The patch of target surface that our binder covers is a mixed one: an exposed strand edge, a greasy stretch of helix, glycine-rich loops, and a generous scattering of positive charge. The protein is an octanoyltransferase from Bacillota, an enzyme that transfers octanoyl groups during lipoate synthesis. Here is the sequence we work with, possibly one domain of the whole.

Target, octanoyltransferase: MHLNVVNLGRCEYEKALQVQIELLEKRQRGEIEDTLILVEHPPVITKGRHADETNIIGSEASLINHGIQLFNTDRGGDVTYHGPGQIVGYPIVNIRKSKIGVKKFVENLEEVLIRLLDEKYHITATRSSVNPGVWVGANKIAAIGLAVKRGVSMHGFALNVSTNLAHFKFLVPCGIADRGVTSIEEILGYPVDFHVANQHVLAYFSEVFNYDIIETVE

The strand runs from I144 to K149. Beside it lies a helix offering V102, K103 and V106, and around them sit R49 and H50, the loop from D74 to G77, R96, and the loop from S128 to P132. Our binder is a 64-residue minibinder, and it starts like this.

Starting binder: EKTAEELLKEILGEELYEIWKNYFYVEDKEDIENGLGIPLPVPDEESDIKVFDSIEDYIDKKKQ

The two are predicted to dock like this:
């Protein structure tokens, strides 16, 4: 199977959202193959379709003082954070054509991250039957939230590599007070190469989804 | 006429819908009605929700 890779580098959330929409529409029309967007955002809190405003802690002024934007989105779930040191992946995949289904698609995204964490960083991560994301104990290391529109996915996953975890103080993860967040760097106690971590994400994504032709697109 | 969200809740039931709405949003009823792999329960499976090609396949399986 053929996968296009669009590496946006550091890119504003709104601009990356526009790229997602453009590629989504092209994939819906059959004009492009399945595509993975890799991106790193400036600080932003996004609100999903089921977001509870009370899960955002602090005033808009406080968020502005920390350089954190707010954005409404149409992905599943509640609130989450993106910022420097977090790998964000947006799979633009025709799930209808693949016939693997949304559940298997989510399970595959979890598998990518769980295998990567275990095999490359020796971090044991788990799924939760009730709380979305990839977990290390009671702490979320990766968030997952999707939208499916005319058989094509958008949004995706976010993996904390060297993320500024202090910014999560502005939100209650999943609305559950006894749950926290973590990162690869926090668990290991030393910094890891962000570019290498991105290459691992691509490699495991390609392997788990059985992509054997990988093409980087500008 | 039912929305995609109303149809999804009907297929999954309240408990599963409340879990899976936090993972994904499906915009189009056609994607649900064609069994796009919305995590649908099958009573005989111990750990996983089965993927079906269409809603008719799911209904036929559930009647067993």
């Amino acid at each position: 199977m053929h996968l296009n890779v669009v590496n946006l580098g550091r890119c504003e959330y709104e601009k990356a959202l526009q790229v997602q929409i453009e590629l989504l529409e092209k994939r819906q029309r059959g004009e492009i193959e399945d595509t993975l967007i890799l991106v790193e955002h400036p600080p932003v809190i996004t609100k999903g379709r089921h977001a509870d405003e009370t899960n955002i802690i602090g005033s808009e002024a406080s968020l502005i003082n920390h350089g954190i934007q707010l954005f409404n989105t149409d992905r599943g779930g509640d609130v989450t954070y993106h910022g420097p040191g977090q790998i964000v992946g947006y799979p633009i995949v025709n799930i209808r054509k693949s016939k693997i289904g949304v559940k298997k698609f989510v399970e595959n995204l979890e598998e990518v991250l769980i295998r990567l964490l275990d095999e490359k960083y020796h971090i044991t991560a788990t799924r939760s039957s009730v709380n979305p994301g990839v977990w290390v104990g009671a702490n979320k290391i990766a968030a997952i939230g999707l939208a499916v529109k005319r058989g094509v996915s958008m949004h995706g996953f976010a993996l904390n590599v060297s993320t500024n975890l202090a910014h999560f103080k502005f939100l209650v993860p999943c609305g559950i007070a006894d749950r926290g967040v973590t990162s690869i760097e926090e668990i290991l106690g030393y910094p890891v190469d962000f570019h290498v971590a991105n290459q691992h994400v691509l490699a495991y994504f390609s392997e788990v989804f059985n992509y054997d032709i990988i093409e980087t697109v500008e | 006429e039912k929305t995609a969200e109303e149809l999804l809740k009907e297929i999954l039931g309240e408990e599963l819908y409340e879990i899976w709405k936090n993972y994904f949003y499906v915009e189009d009823k056609e994607d649900i009605e064609n069994g796009l792999g919305i995590p649908l329960p099958v009573p005989d499976e111990e750990s996983d929700i089965k993927v079906f090609d269409s809603i008719e396949d799911y209904i036929d399986k559930k009647k067993q």

Please keep in mind that every structure and every change in binding I describe is a model's forecast; nobody has measured any of it. For this starting sequence, the model cannot settle on a placement against the target at all. We try swaps on the best design so far, which I call the incumbent, and a candidate replaces it only when it is predicted to bind better.

The first candidate carries one swap, Y25E, in the binder's first strand. It is predicted to diminish binding, so the start remains the incumbent. Neither version has a placement we can trust, so no contacts explain the drop. What we can say is that a large aromatic gives way to a charged side chain.

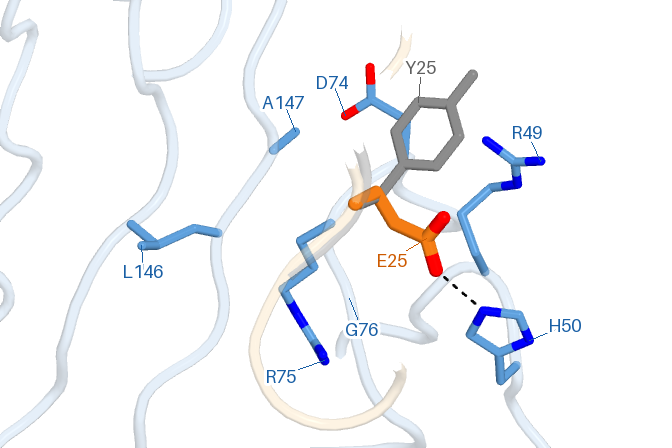
Y25E in close-up, with the old side chain gray, the new one orange, and target residues including R49, H50, L146 and A147 in blue. Each close-up shows one of several predicted models, with close polar atoms joined by dashes; some don't hold up in repeat predictions, and the text doesn't count them.

The next candidate combines four swaps: E27Q, D28N, D31N and I49V. It is expected to be a weaker binder than the incumbent, and is set aside. Again there is no reliable pose on either side. Three of the swaps remove a negative charge, which may matter near a basic surface, but the four cannot be separated.

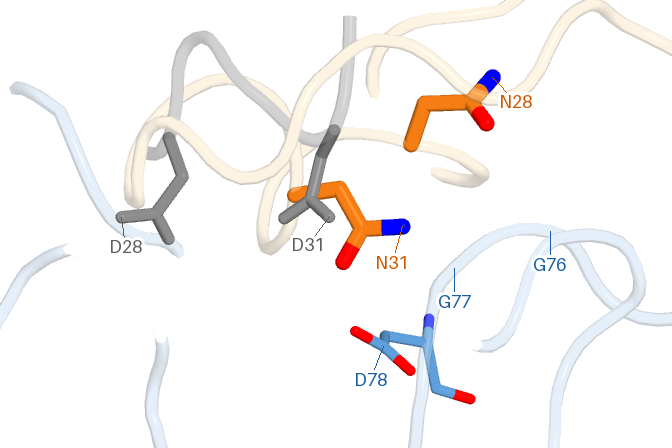
D28N and D31N, with the old binder laid onto the new pose, near target residues G76, G77 and D78.

Now F24Y, still in that first strand. This swap is predicted to be hugely advantageous, and the candidate becomes the incumbent. The model now commits to a pose, in which Y24 lies against the target's V102 and L146. Phenylalanine is aromatic too, and we have no trusted pose for it, so the contacts don't tell us why the added hydroxyl matters so much.

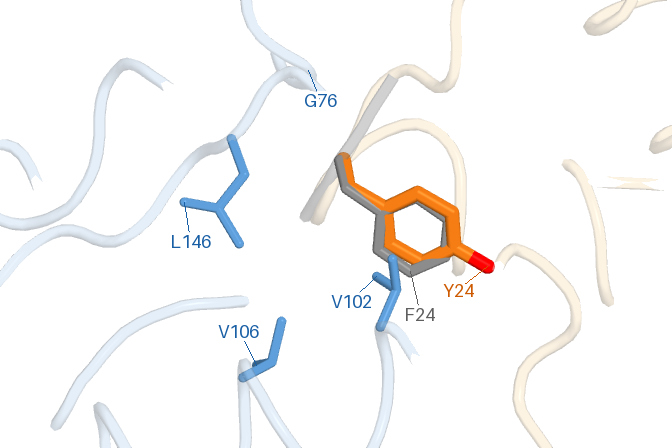
F24Y in close-up, near target residues V102, V106 and L146.

With a pose in hand, we can follow contacts. The candidate is L36V, in a binder loop. It is predicted to be damaging, and the incumbent stays. L36 rests on the target's I95, R96 and V102, and its backbone hydrogen-bonds with that of V102. V36 keeps the backbone bond and the first two neighbors but loses its packing against V102, probably because valine is smaller. Elsewhere, the binder's Y23 also loses its packing on V130.

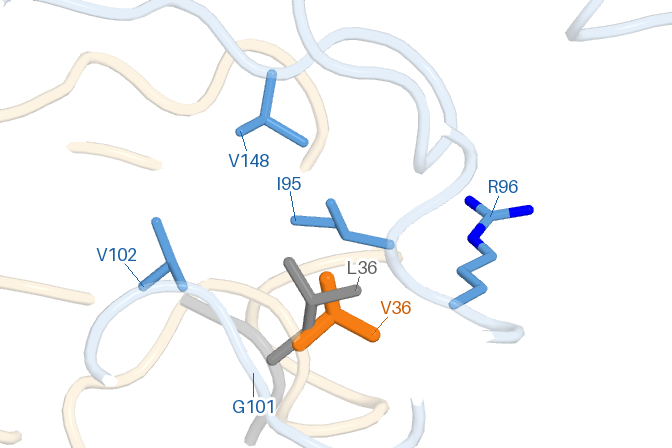
L36V in close-up, near target residues I95, R96 and V102.

Next, four swaps together: Y23S, Y25E, E30W and P43D. This candidate is expected to be a far weaker binder, and the incumbent holds. In the incumbent, Y23 packs among V106, V130, N131 and P132, and its side chain hydrogen-bonds to the backbone of S128 and N131. Y25 packs on R49, both tyrosines pair by backbone with the target strand, and E30 forms a salt bridge with R96. P43 has no lasting contact. The candidate has no dependable pose. Serine offers far less surface than tyrosine, which likely hurts, though the blame can't be divided.

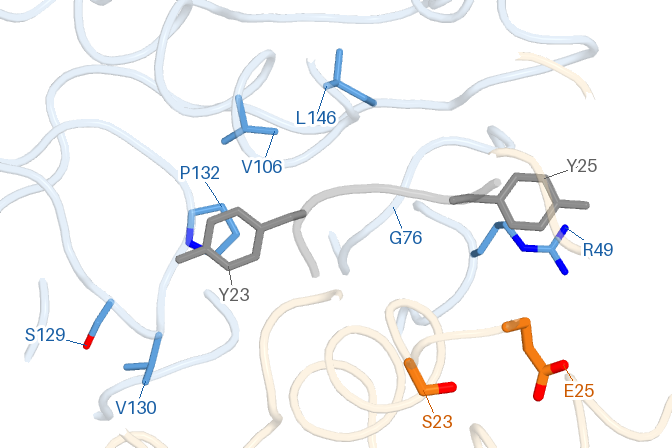
Y23S and Y25E, with the variant laid onto the earlier design's pose, near target residues R49, V106, V130, P132 and L146.

The following candidate is subtle: E27D, in the loop after the first strand. It is predicted to be severely harmful, so we don't keep it. E27 bonds by backbone to V148, packs on K149 and forms a salt bridge with that same lysine. D27 retains everything except the salt bridge, plausibly because aspartate is shorter. The neighboring D28 shifts partners too, giving up a hydrogen bond to the backbone of R150 and gaining a salt bridge with R96.

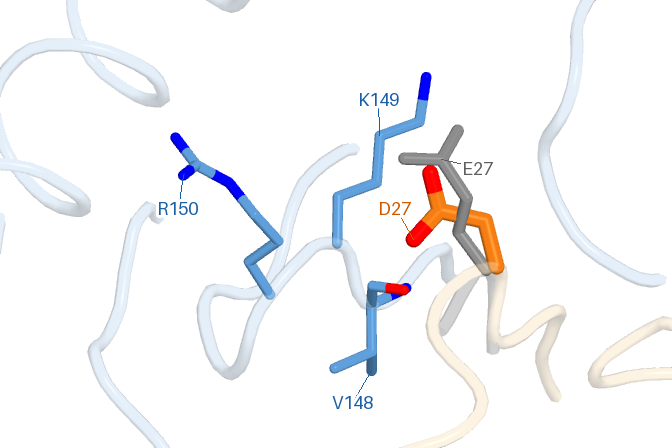
E27D in close-up, near target residues V148, K149 and R150.

Here L36V returns, in company: E18N, K21A, L36V and E45K. Together they are predicted to boost binding, and all four are carried forward in a new incumbent. Positions 18 and 45 have no steady contact before or after. At 21, in the second helix, alanine keeps the lysine's packing on H50 and its backbone bond with G77. V36 again loses V102, and Y23 loses its contacts with N131, but W20 gains packing on V106. That gain may contribute; the contacts can't say which swap deserves credit.

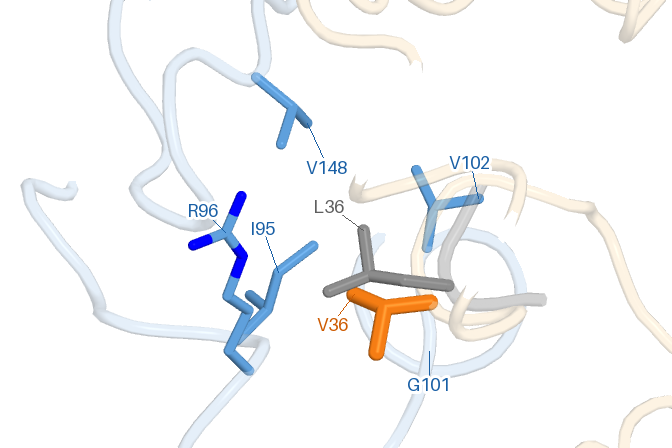
L36V in close-up, here as part of the four-swap candidate, near target residues I95, R96 and V102.

Now K61Y, in the binder's last helix. This candidate is expected to be a much weaker binder, and the incumbent stands. Neither lysine nor tyrosine has a steady contact with the target here, so the interface offers no explanation. Any cause would have to lie elsewhere, perhaps within the binder itself.

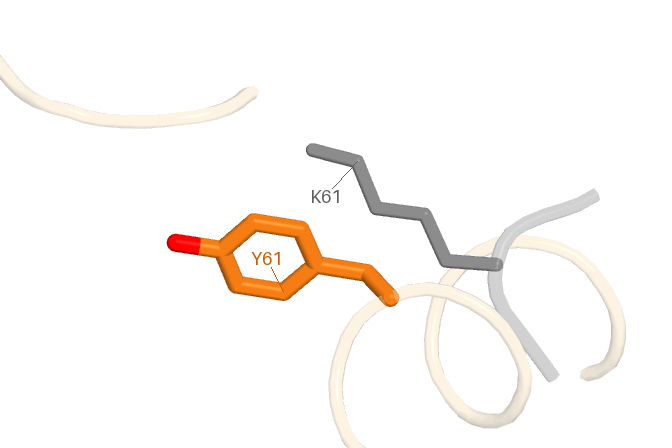
K61Y, with the old binder laid onto the new pose, where no target residue lies close enough to be drawn.

Next is G37A, right beside V36. It is predicted to be strongly damaging, and is dropped. Position 37 only grazes V102, before and after. The changes are elsewhere: Y17 picks up a hydrogen bond to H50, while W20 loses its packing on V106. Alanine adds just a methyl group, but it also restricts a backbone that glycine leaves free, and that may be what disturbs the fit.

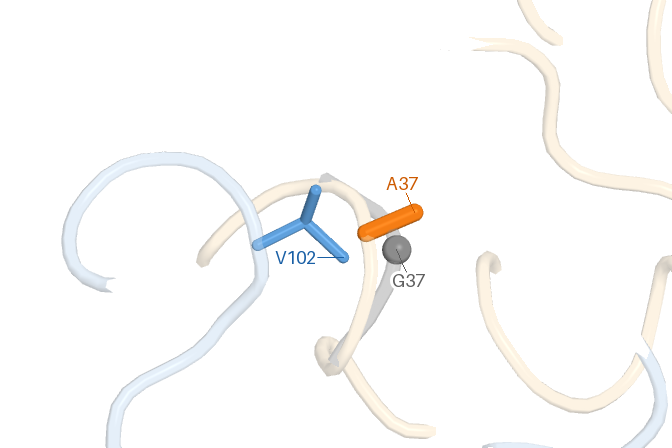
G37A in close-up, near target residue V102.

Four swaps again: Y23W, E30S, G37Y and P39E. The candidate is predicted to diminish binding drastically, and the incumbent remains. Y23 has been packing on V106, V130 and P132 with a hydrogen bond to the backbone of S128; E30 holds its salt bridge with R96; P39 packs on K103. None of this survives in a trustworthy pose. Serine carries no charge, so it cannot replace E30's salt bridge, but that is only one of four changes.

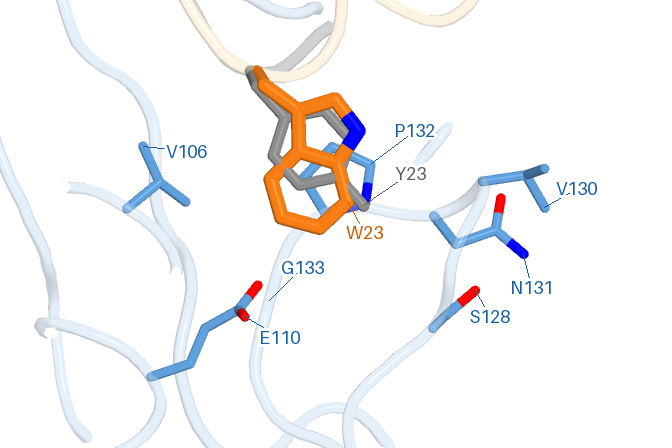
Y23W in close-up, near target residues V106, S128, V130 and P132.

The next group is Y23I, D28W, N34E and P39Y. It is predicted to be gravely harmful, and we leave it behind. Besides the contacts of Y23 and P39, the incumbent has D28 packing on R150 and hydrogen-bonding to its backbone, while N34 just brushes R96. The model no longer finds a reliable pose. Isoleucine is greasy, but it has no hydroxyl with which to hydrogen-bond to S128, a likely part of the loss.

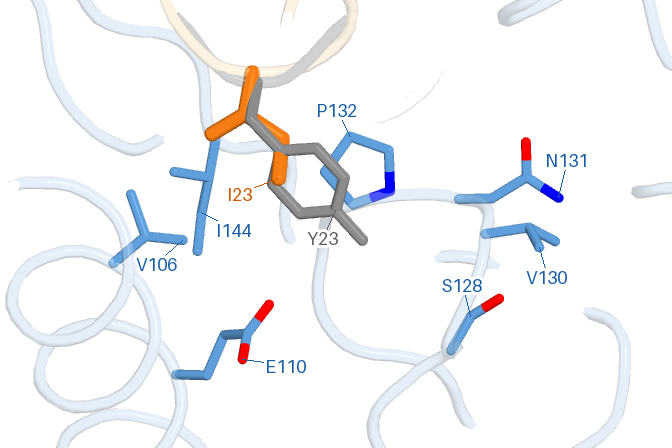
Y23I in close-up, near target residues V106, S128, V130 and P132.

Then comes A21L, Y25F, I38Y and P39Q. This one is expected to be a far weaker binder, and the incumbent is unchanged. A21 packs on H50, Y25 on R49 and A147, P39 on K103, and I38 has only a passing contact with V102. The candidate has no confident placement. Phenylalanine keeps the aromatic ring, and the recorded contacts of Y25 show no side-chain hydrogen bond, so they do not single out Y25F as the culprit.

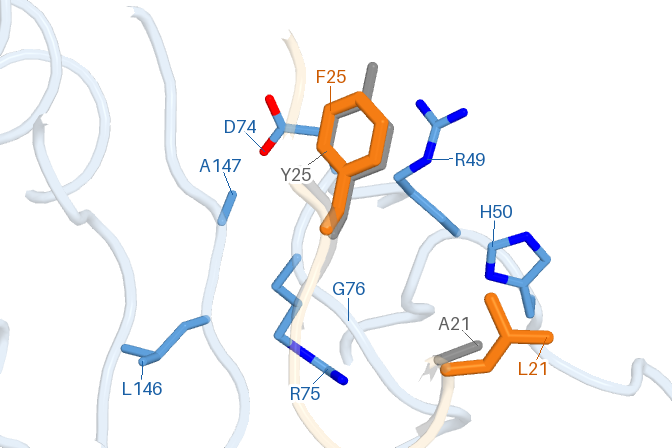
A21L and Y25F in close-up, near target residues R49, H50, L146 and A147.

A single swap now, I32V, in the third helix. It is predicted to be tolerated, leaving binding about where it was, so the incumbent keeps its place. Neither side chain has a steady target contact. Both are greasy and close in size, which fits the small effect.

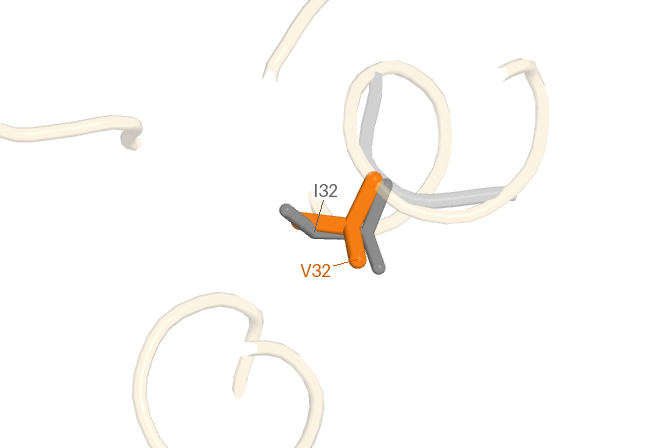
I32V in close-up, where no target residue lies close enough to be drawn.

Next, Y25V, D28Y, V36A and P39V. The combination is predicted to be profoundly damaging, and is not carried forward. The incumbent's contacts at all four positions, with R49 and A147, R150, I95 and R96, and K103, have no trusted counterpart in the candidate. Valine and alanine present less surface than the residues they replace at 25 and 36, which may weaken the packing, but the swaps are tangled together.

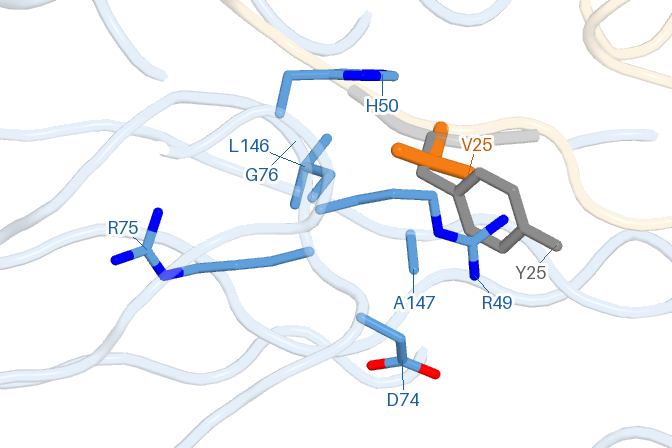
Y25V in close-up, near target residues R49, L146 and A147.

At the other end of the binder, in its first helix, we try E5P. It is predicted to be harmless, with essentially no change, and the incumbent stays. E5 forms a salt bridge with R49; proline, having no charge, cannot, and P5 has no steady contact. The likely reading is that this salt bridge adds little here.

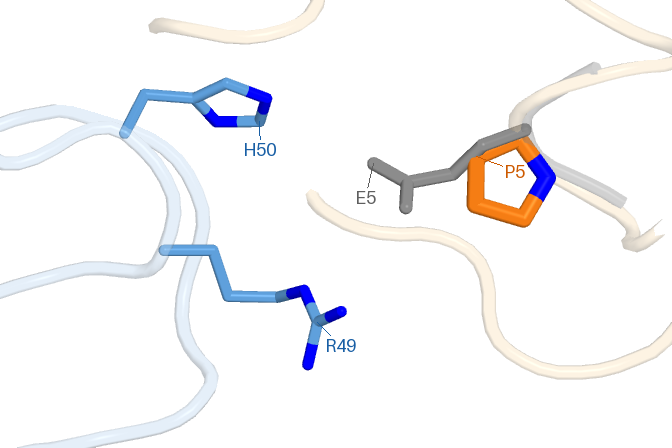
E5P in close-up, near target residues R49 and H50.

Back to the proline-rich loop, with P41I. This swap alone is predicted to be highly damaging, and the incumbent survives. P41 packs on K103, whereas I41 finds no steady partner, and W20 loses V106 as well. Isoleucine is also greasy, so greasiness alone seems not to be enough; proline's stiffness may help to shape this loop.

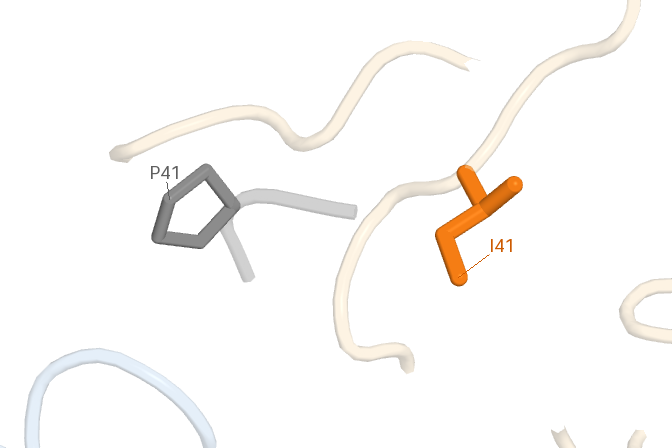
P41I, with the old binder laid onto the new pose, where no target residue lies close enough to be drawn.

The last candidate brings Y17I, Y25D, D31S and I55L. It is expected to be a dramatically weaker binder, and is rejected. In the incumbent, Y17 lightly touches H50, Y25 packs on R49 and A147, I55 packs on K99, and D31 pairs with R96 and hydrogen-bonds to the backbone of G151. The candidate has no dependable pose. Uncharged serine cannot form D31's salt bridge, one plausible loss among several.

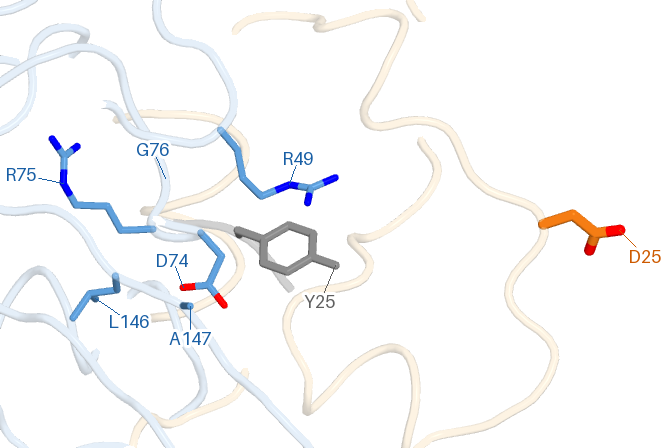
Y25D, with the variant laid onto the earlier design's pose, near target residues R49, L146 and A147.

So the best design overall is the one holding F24Y, E18N, K21A, L36V and E45K, predicted to bind far better than the start.

Final binder: EKTAEELLKEILGEELYNIWANYYYVEDKEDIENGVGIPLPVPDKESDIKVFDSIEDYIDKKKQ

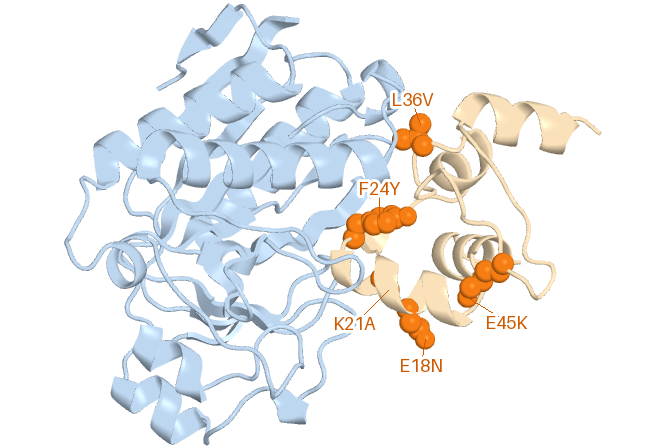
The whole final complex, with the target in pale blue, the binder in pale orange, and the side chains that differ from the start as orange spheres.

What does this target want from a binder? The predictions favor a strand laid along the target's own, with backbone bonds from Y23, Y25 and E27 to L146 and V148. They favor tyrosine at 24, the clearest single gain. Y23 and Y25 look worth keeping: every replacement tried there accompanies a loss, though mostly within groups, and the lone test, Y25E, comes before there is a pose to interpret.

Acids suit the basic patches. At 27 the length of glutamate appears to matter for reaching K149, even with D74's like charge nearby. E30 and D31 face R96, and D28 meets R150; their replacements fail only in groups, so that advice is softer. The salt bridge from E5 seems dispensable.

In the loop, keep G37 and P41, each supported by a swap made alone. P39 also rests on K103, but it is only ever changed alongside others. Position 36 wants a greasy side chain, and whether leucine or valine is better seems to depend on the rest of the design. W20's packing on V106 is worth watching, since it vanishes in both G37A and P41I. And be careful even away from the interface: I32V passes quietly, while K61Y is predicted to cost a great deal for reasons the contacts never show.